The target is a bacterial LuxR family transcriptional regulator.

Target sequence: MKALLGTLLLAAAVPAAAGPAPASPLLGSWSVDLTRLPIPPEARPKSVTITYSDAGAGKWRADVVVMRPDGSKDHAESVYPLDGTSVPVTGNFEADTTAARLPEANVMIMALAKGGIPASTRIYAVAPDGKTMTETAVYFRDGQPVMRTNYFTRVK

Starting binder sequence: MEKKKILIELYRKMKKKNSKMAWFLLLQLVLLYPDEDAKRAVSEWKEEMKRNPNILSPELVDIFEKLTKGL

Co-folded model of the target and the binder:
């Protein structure tokens, strides 16, 4: 899951904070704005969707589905508590563990690692309108630090 | 070398080269190992911010303070 840029799929008409207040506005499904990806158009996926859901027992589940230009899909998933405990990630070629905390209801910080070596740090923040989310990701490529911000719109 | 020591080493190396990237590594340290080593690293970072107050946006400063409030 290189930021996809490796994470990452569309806007719904339903407000993020609709009905009974959800535990976090991060919960739900998010589609990346492909036009704002900091990569050439020919390298872009057809879509990227992140779904955060309540997995019970104080844990969340993250599902990241990437559709490649040929229509094939990559699917990364993890189930994690929000106390910084490191857990396995499956389906992510750049990381085998993740850990997360919620310093605010609308902000999640994730630490991704592979073989015990930091792979990336990611900050997810939902805007006050509940409809947009940013991912600020820092990782290393060929020993050099890379920082990128990706933009998501709520699908549901 | 244990995972925490590797992270601290990377943080300190990046502190000299790229303060924003060092900050992101510091967040991992605080997230994974909220202990005396993390507390010390946070204090060092806060002194650096005093010398370079424009390293982070106000929004990122706020997130950092909220994440580290318990240290």
């Amino acid at each position: 899951m290189k930021a996809l840029l490796g994470t990452l799929l569309l806007a719904a008409a339903v407000p993020a904070a609709a009905g009974p207040a959800p535990a976090s506005p991060l919960l739900g499904s998010w589609s990346v704005d492909l036009t704002r990806l900091p990569i050439p158009p020919e390298a872009r996926p057809k879509s990227v969707t992140i779904t955060y859901s309540d997995a019970g027992a104080g844990k969340w589940r993250a599902d990241v589905v990437v559709m490649r230009p040929d229509g094939s899909k990559d699917h990364a998933e993890s189930v994690y508590p929000l106390d910084g405990t490191s857990v396995p990630v499956t389906g992510n070629f750049e990381a085998d563990t993740t850990a997360a905390r919620l310093p605010e209801a609308n902000v999640m910080i994730m630490a991704l690692a592979k073989g015990g070596i930091p792979a990336s740090t990611r900050i997810y923040a939902v805007a006050p309108d509940g409809k947009t989310m940013t991912e600020t990701a820092v990782y290393f490529r060929d020993g050099q630090p890379v920082m990128r911000t990706n933009y998501f719109t709520r699908v549901k | 070398m244990e995972k925490k020591k590797i992270l601290i080493e990377l943080y300190r190396k990046m502190k000299k080269k790229n303060s924003k990237m060092a900050w992101f590594l510091l967040l991992q340290l605080v997230l994974l190992y909220p202990d005396e080593d993390a507390k010390r690293a946070v204090s060092e970072w806060k002194e650096e911010m005093k010398r370079n107050p424009n390293i982070l946006s106000p929004e990122l400063v706020d997130i950092f303070e909220k994440l580290t409030k318990g240290l």

All structures and mutation effects described here are computed predictions, not measurements.

The first design carries M21I, in the binder's second helix, where methionine lies against the target's P145 and M147. Predicted binding strength seems higher than for the starting sequence. Isoleucine keeps both contacts and adds the target's V138, suggesting that its shape suits this nonpolar patch. The design becomes the reference, against which mutations are made and judged until another replaces it.

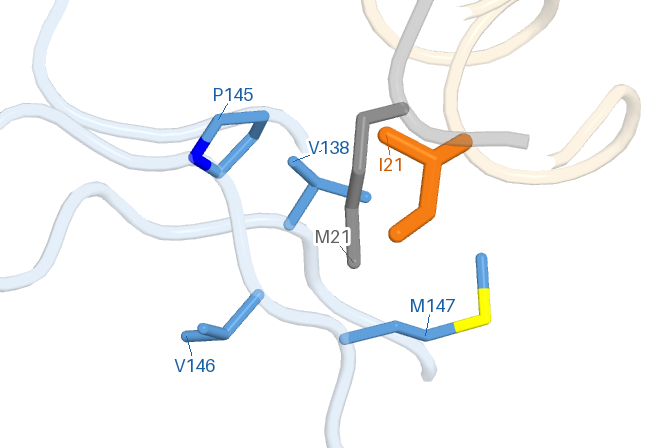
M21I beside target V138, P145 and M147, with the old side chain gray, the new one orange and target residues blue. These views use one predicted model apiece and draw its polar contacts as dashes; the text follows the consensus of the predictions, so the two can differ.

F24N replaces a ring that rests on the target's T121, I123, T136, V138 and M147, at a position whose backbone hydrogen-bonds to T121. Per the model, it probably lowers affinity sharply. No reliable binding arrangement emerges, plausibly because a small polar amide cannot cover this largely hydrophobic stretch of strands.

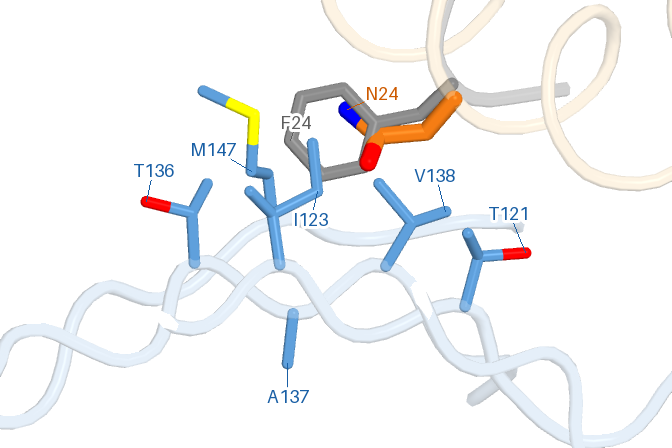
F24N with target T121, I123, T136, V138 and M147.

F24I exchanges the same broadly packed ring for a branched aliphatic group. For predicted binding, this is harmful. Isoleucine reaches the target's T121, I123 and V138 but loses T136, M147 and the backbone hydrogen bond. It fares less badly than asparagine, so hydrophobicity appears to help, with the breadth of the ring adding more.

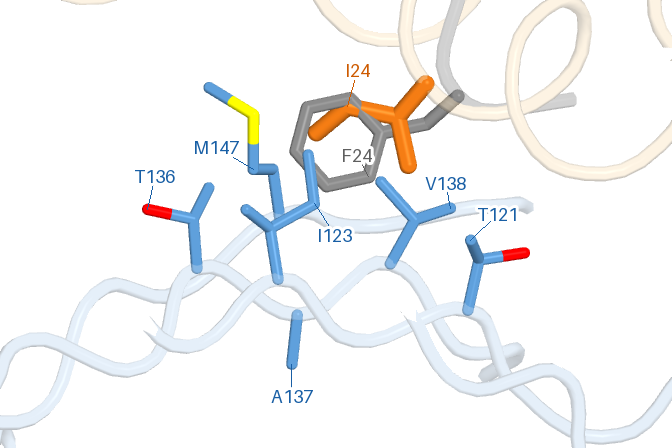
F24I with target T121, I123, T136, V138 and M147.

The next design is Q28A/K66Q. In the second helix, Q28 touches the target's P118 and hydrogen-bonds to T121 and the backbone of L112 and S120. In the fourth, K66 meets the target's R101 and P103 and forms a salt bridge with E104. Predicted binding strength seems far lower than for the reference. A28 only grazes A111 and T121, while Q66 retains P103 alone. Either loss of polar pairing could be responsible.

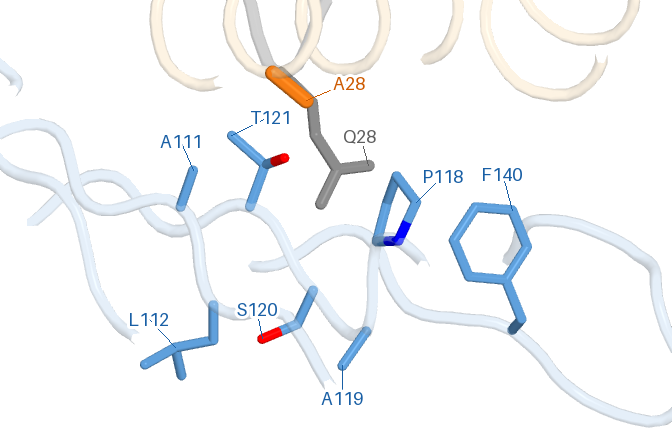
Q28A with target L112, P118, S120 and T121.

L32M alters a second-helix leucine that sits against the target's A111 and P118. According to the model, it probably boosts affinity substantially. Methionine keeps P118 and trades A111 for A113. That modest shift does not explain so large a gain, although a longer, flexible chain may settle more easily over these small residues. This design becomes the reference.

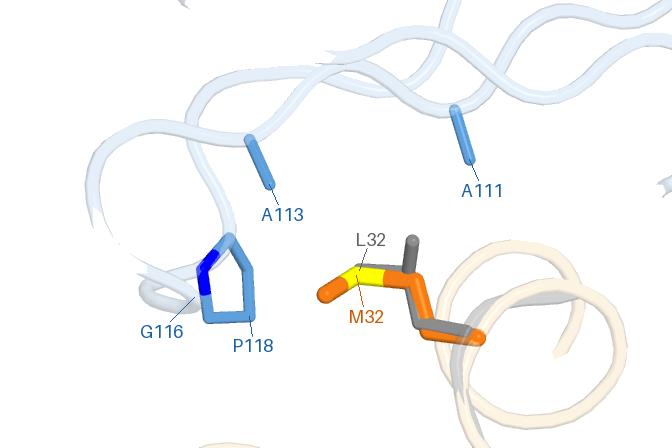
L32M with target A111, A113 and P118.

I21V shortens an isoleucine that, in the current reference, contacts the target's V138, P145, V146 and M147. The mutation is predicted to be very harmful to binding. Valine holds only V138 and P145, so the missing carbon probably leaves the patch underfilled.

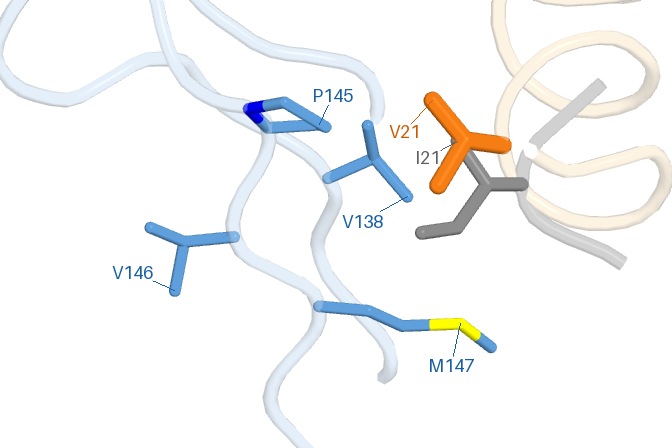
I21V with target V138, P145, V146 and M147.

I21L keeps the size of that isoleucine, which spans target V138 and P145 to M147, but moves its branch point. Computed binding strength seems well below that of the reference. Leucine still touches V138, P145 and M147, though not V146, and the binder's L10 parts from the target's F140. Taken with valine, this suggests that both length and branching matter.

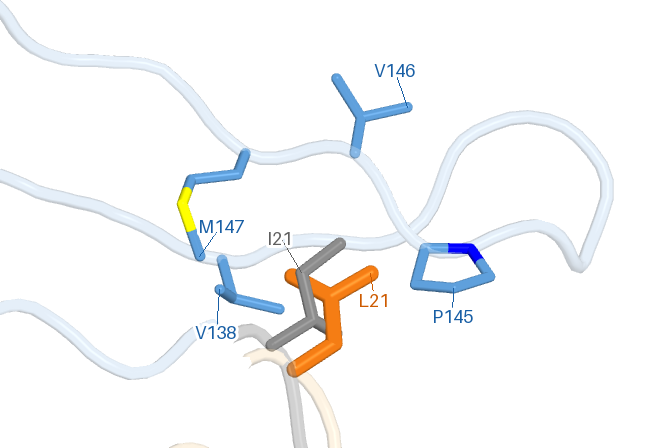
I21L with target V138, P145, V146 and M147.

K3R/W45F combines mutations in the first and third helices. K3 lies along the target's G116 and I117 and hydrogen-bonds to the backbone of G115, whereas W45 has no consistent target contact. The model indicates that the pair probably raises affinity. R3 stays on G116 and hydrogen-bonds to the target's S86 and T97, while F45 remains off the interface. Arginine's reach may help, but an effect of F45 on the binder's fold cannot be excluded. Both mutations pass into the new reference.

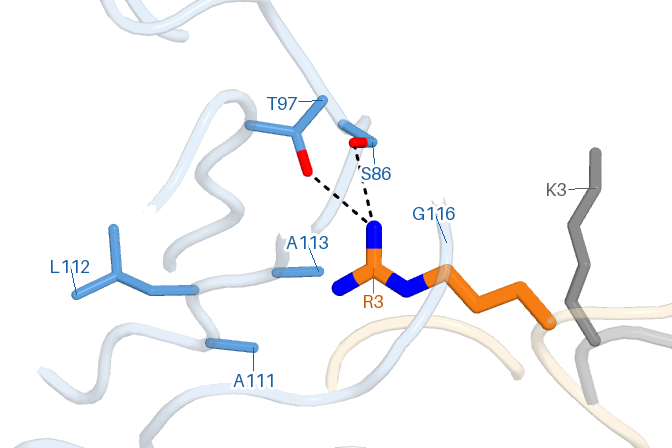
K3R near target S86, T97 and G116, with the old binder laid onto the new pose.

R3K/L31K restores the lysine in place of the arginine bonded to target S86 and T97. It also replaces a second-helix leucine that contacts the target's A99, A100, R101, I109 and A111 and makes a backbone hydrogen bond to R101. For modelled binding, the combination is severely harmful, and no dependable complex is obtained. Since earlier designs accommodate K3, the likelier cause is K31, which would put a positive charge on nonpolar surface beside R101, though it is not tested alone.

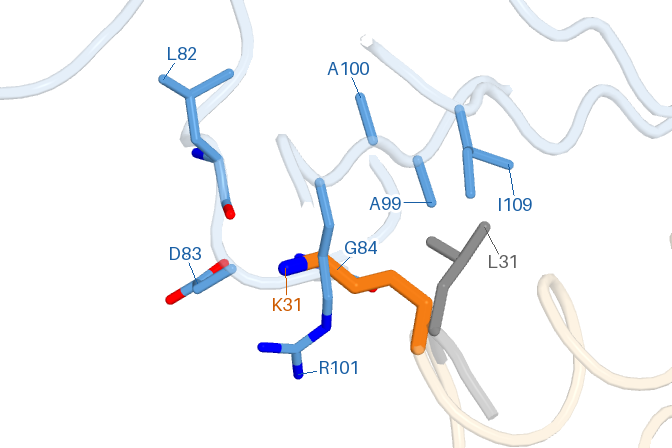
L31K near target A99, A100, R101 and I109, with the variant laid onto the earlier design's pose.

I6Q/F24R changes a first-helix isoleucine touching the target's I117, together with the ring spread across target T121, I123, T136, V138 and M147. Predicted binding strength seems much lower than for the reference. The model cannot place this binder with confidence. Both mutations make hydrophobic contacts polar, and the earlier results at position 24 suggest that arginine could suffice to cause the decline.

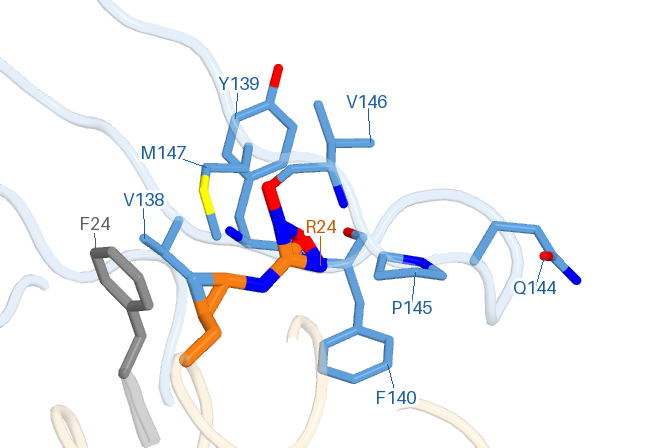
F24R with target V138, F140, P145 and M147.

L10I affects a first-helix leucine that bridges the target's P118 and F140. Per the model, it probably reduces affinity considerably. Isoleucine keeps F140 but exchanges P118 for P145, while the binder's R3 loses its hydrogen bonds and I6 leaves the target's I117. Branching nearer the backbone may shift how the whole helix sits.

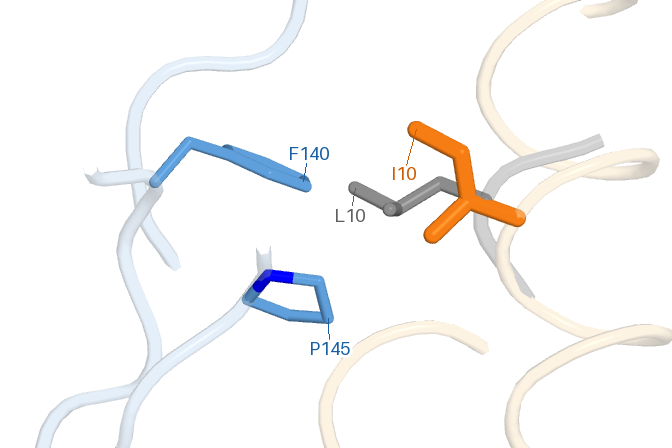
L10I near target F140 and P145, with the old binder laid onto the new pose.

K66I replaces the lysine that lies against the target's P103 and E104 and pairs with the latter's charge. The predicted effect on binding is strongly unfavorable. Isoleucine touches both residues but cannot form the salt bridge. As Q66 also lacks it, the positive charge is probably what this loop rewards.

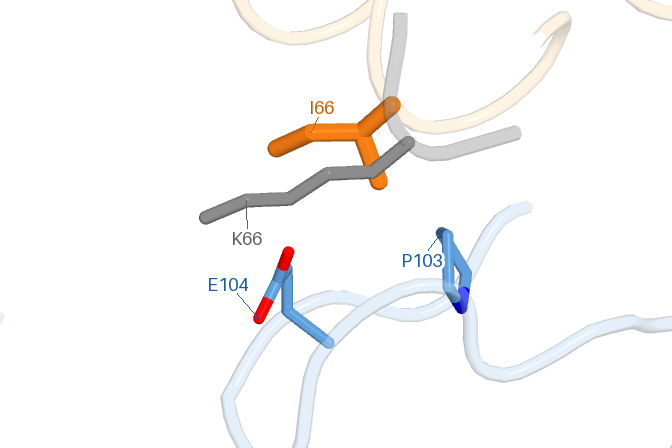
K66I with target P103 and E104.

R3H/E59Y changes the arginine that meets target S86, T97 and G116, along with a fourth-helix glutamate that has no stable target contact. Predicted binding strength seems about level with the reference, which is retained. H3 gives up the hydrogen bonds and rests on G116 and P118, while Y59 just brushes the target's V107 and A125. Either those bonds are dispensable or the new contacts offset their loss.

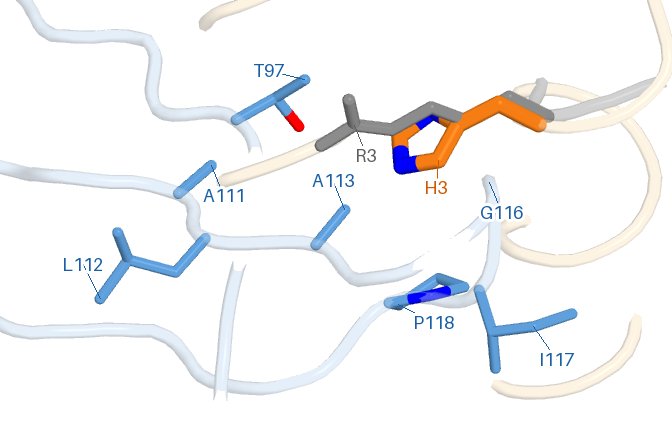
R3H with target T97, G116 and P118.

I21Y puts an aromatic ring where isoleucine contacts the target's V138, P145 and M147. In the model's estimate, it probably weakens binding greatly. Tyrosine touches the same residues, but the binder's F24 loses target I123 and its L10 loses target F140. The added bulk may displace neighboring side chains, consistent with a site that is selective for shape.

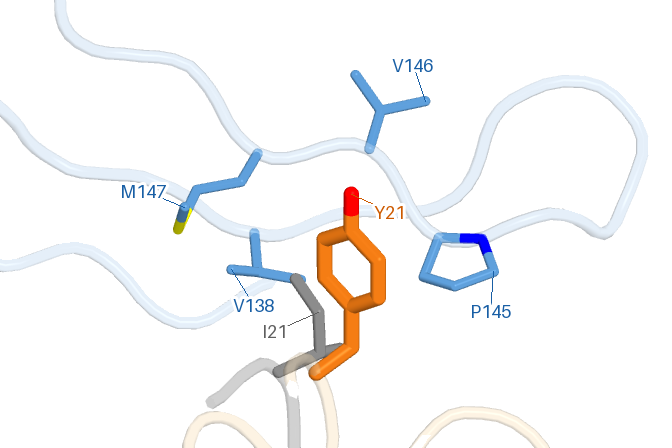
I21Y with target V138, P145 and M147.

Q28S shortens the glutamine that lies on the target's A111 and T121 and hydrogen-bonds to T121 and the S120 backbone. For predicted binding, this is highly detrimental. Serine keeps only the hydrogen bond to T121. Like alanine, it appears too short to reach the target's backbone or fill the intervening space.

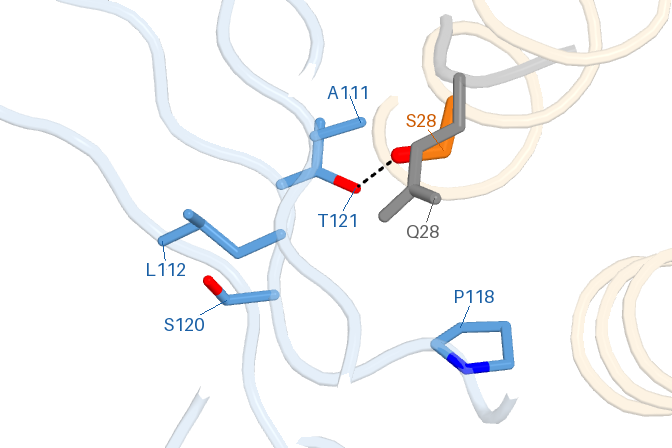
Q28S with target A111, S120 and T121.

L27F enlarges a second-helix leucine seated among the target's I109, T121 and I123. Modelled binding strength seems far below that of the reference. Phenylalanine retains only I123, and the binder's I21 loses target M147, suggesting that the rigid ring fits poorly where leucine nestles.

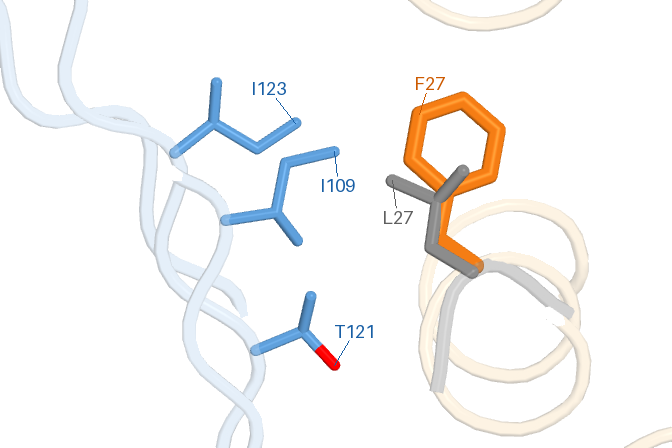
L27F with target I109, T121 and I123.

The best design overall therefore carries K3R/M21I/L32M/W45F. It has a confidently modelled interface and is predicted to bind far more strongly than the starting binder.

Final binder sequence: MERKKILIELYRKMKKKNSKIAWFLLLQLVLMYPDEDAKRAVSEFKEEMKRNPNILSPELVDIFEKLTKGL

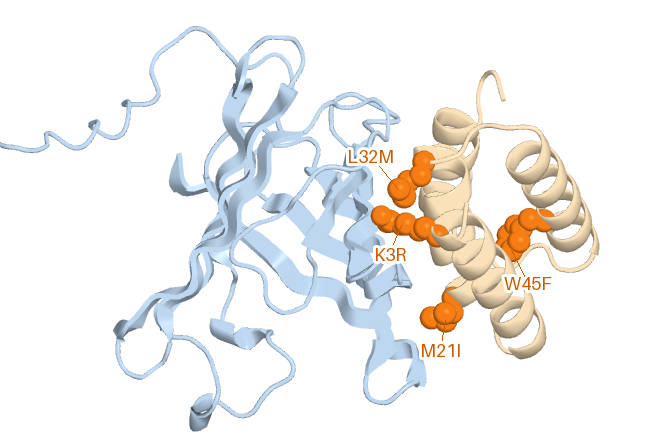
The final complex, with the target pale blue, the binder pale orange and side chains that differ from the start as orange spheres.

For this target, the predictions favor a second helix that lays closely fitted hydrophobic side chains across the strands. Binder position 24 prefers phenylalanine over the target's surface around T121, I123 and V138, and position 21 prefers isoleucine against V138, P145 and M147. Leucine suits position 27 and probably 31, both near target I109, while methionine suits position 32, near target A111. The first helix adds leucine at position 10, between target P118 and F140. Two polar residues complete the interface: glutamine at 28, long enough to hydrogen-bond with both T121 and the S120 backbone, and lysine at 66, opposite the target's E104. Position 3 appears more permissive, with arginine retained but never assessed alone.

The predictions disfavor polar or charged groups at 24 and probably 31, aromatic bulk at 21 or 27, short side chains at 28 and loss of the charge at 66. Even conservative hydrophobic exchanges at 10 and 21 are computed to be costly, so side-chain shape matters here as well as hydrophobicity.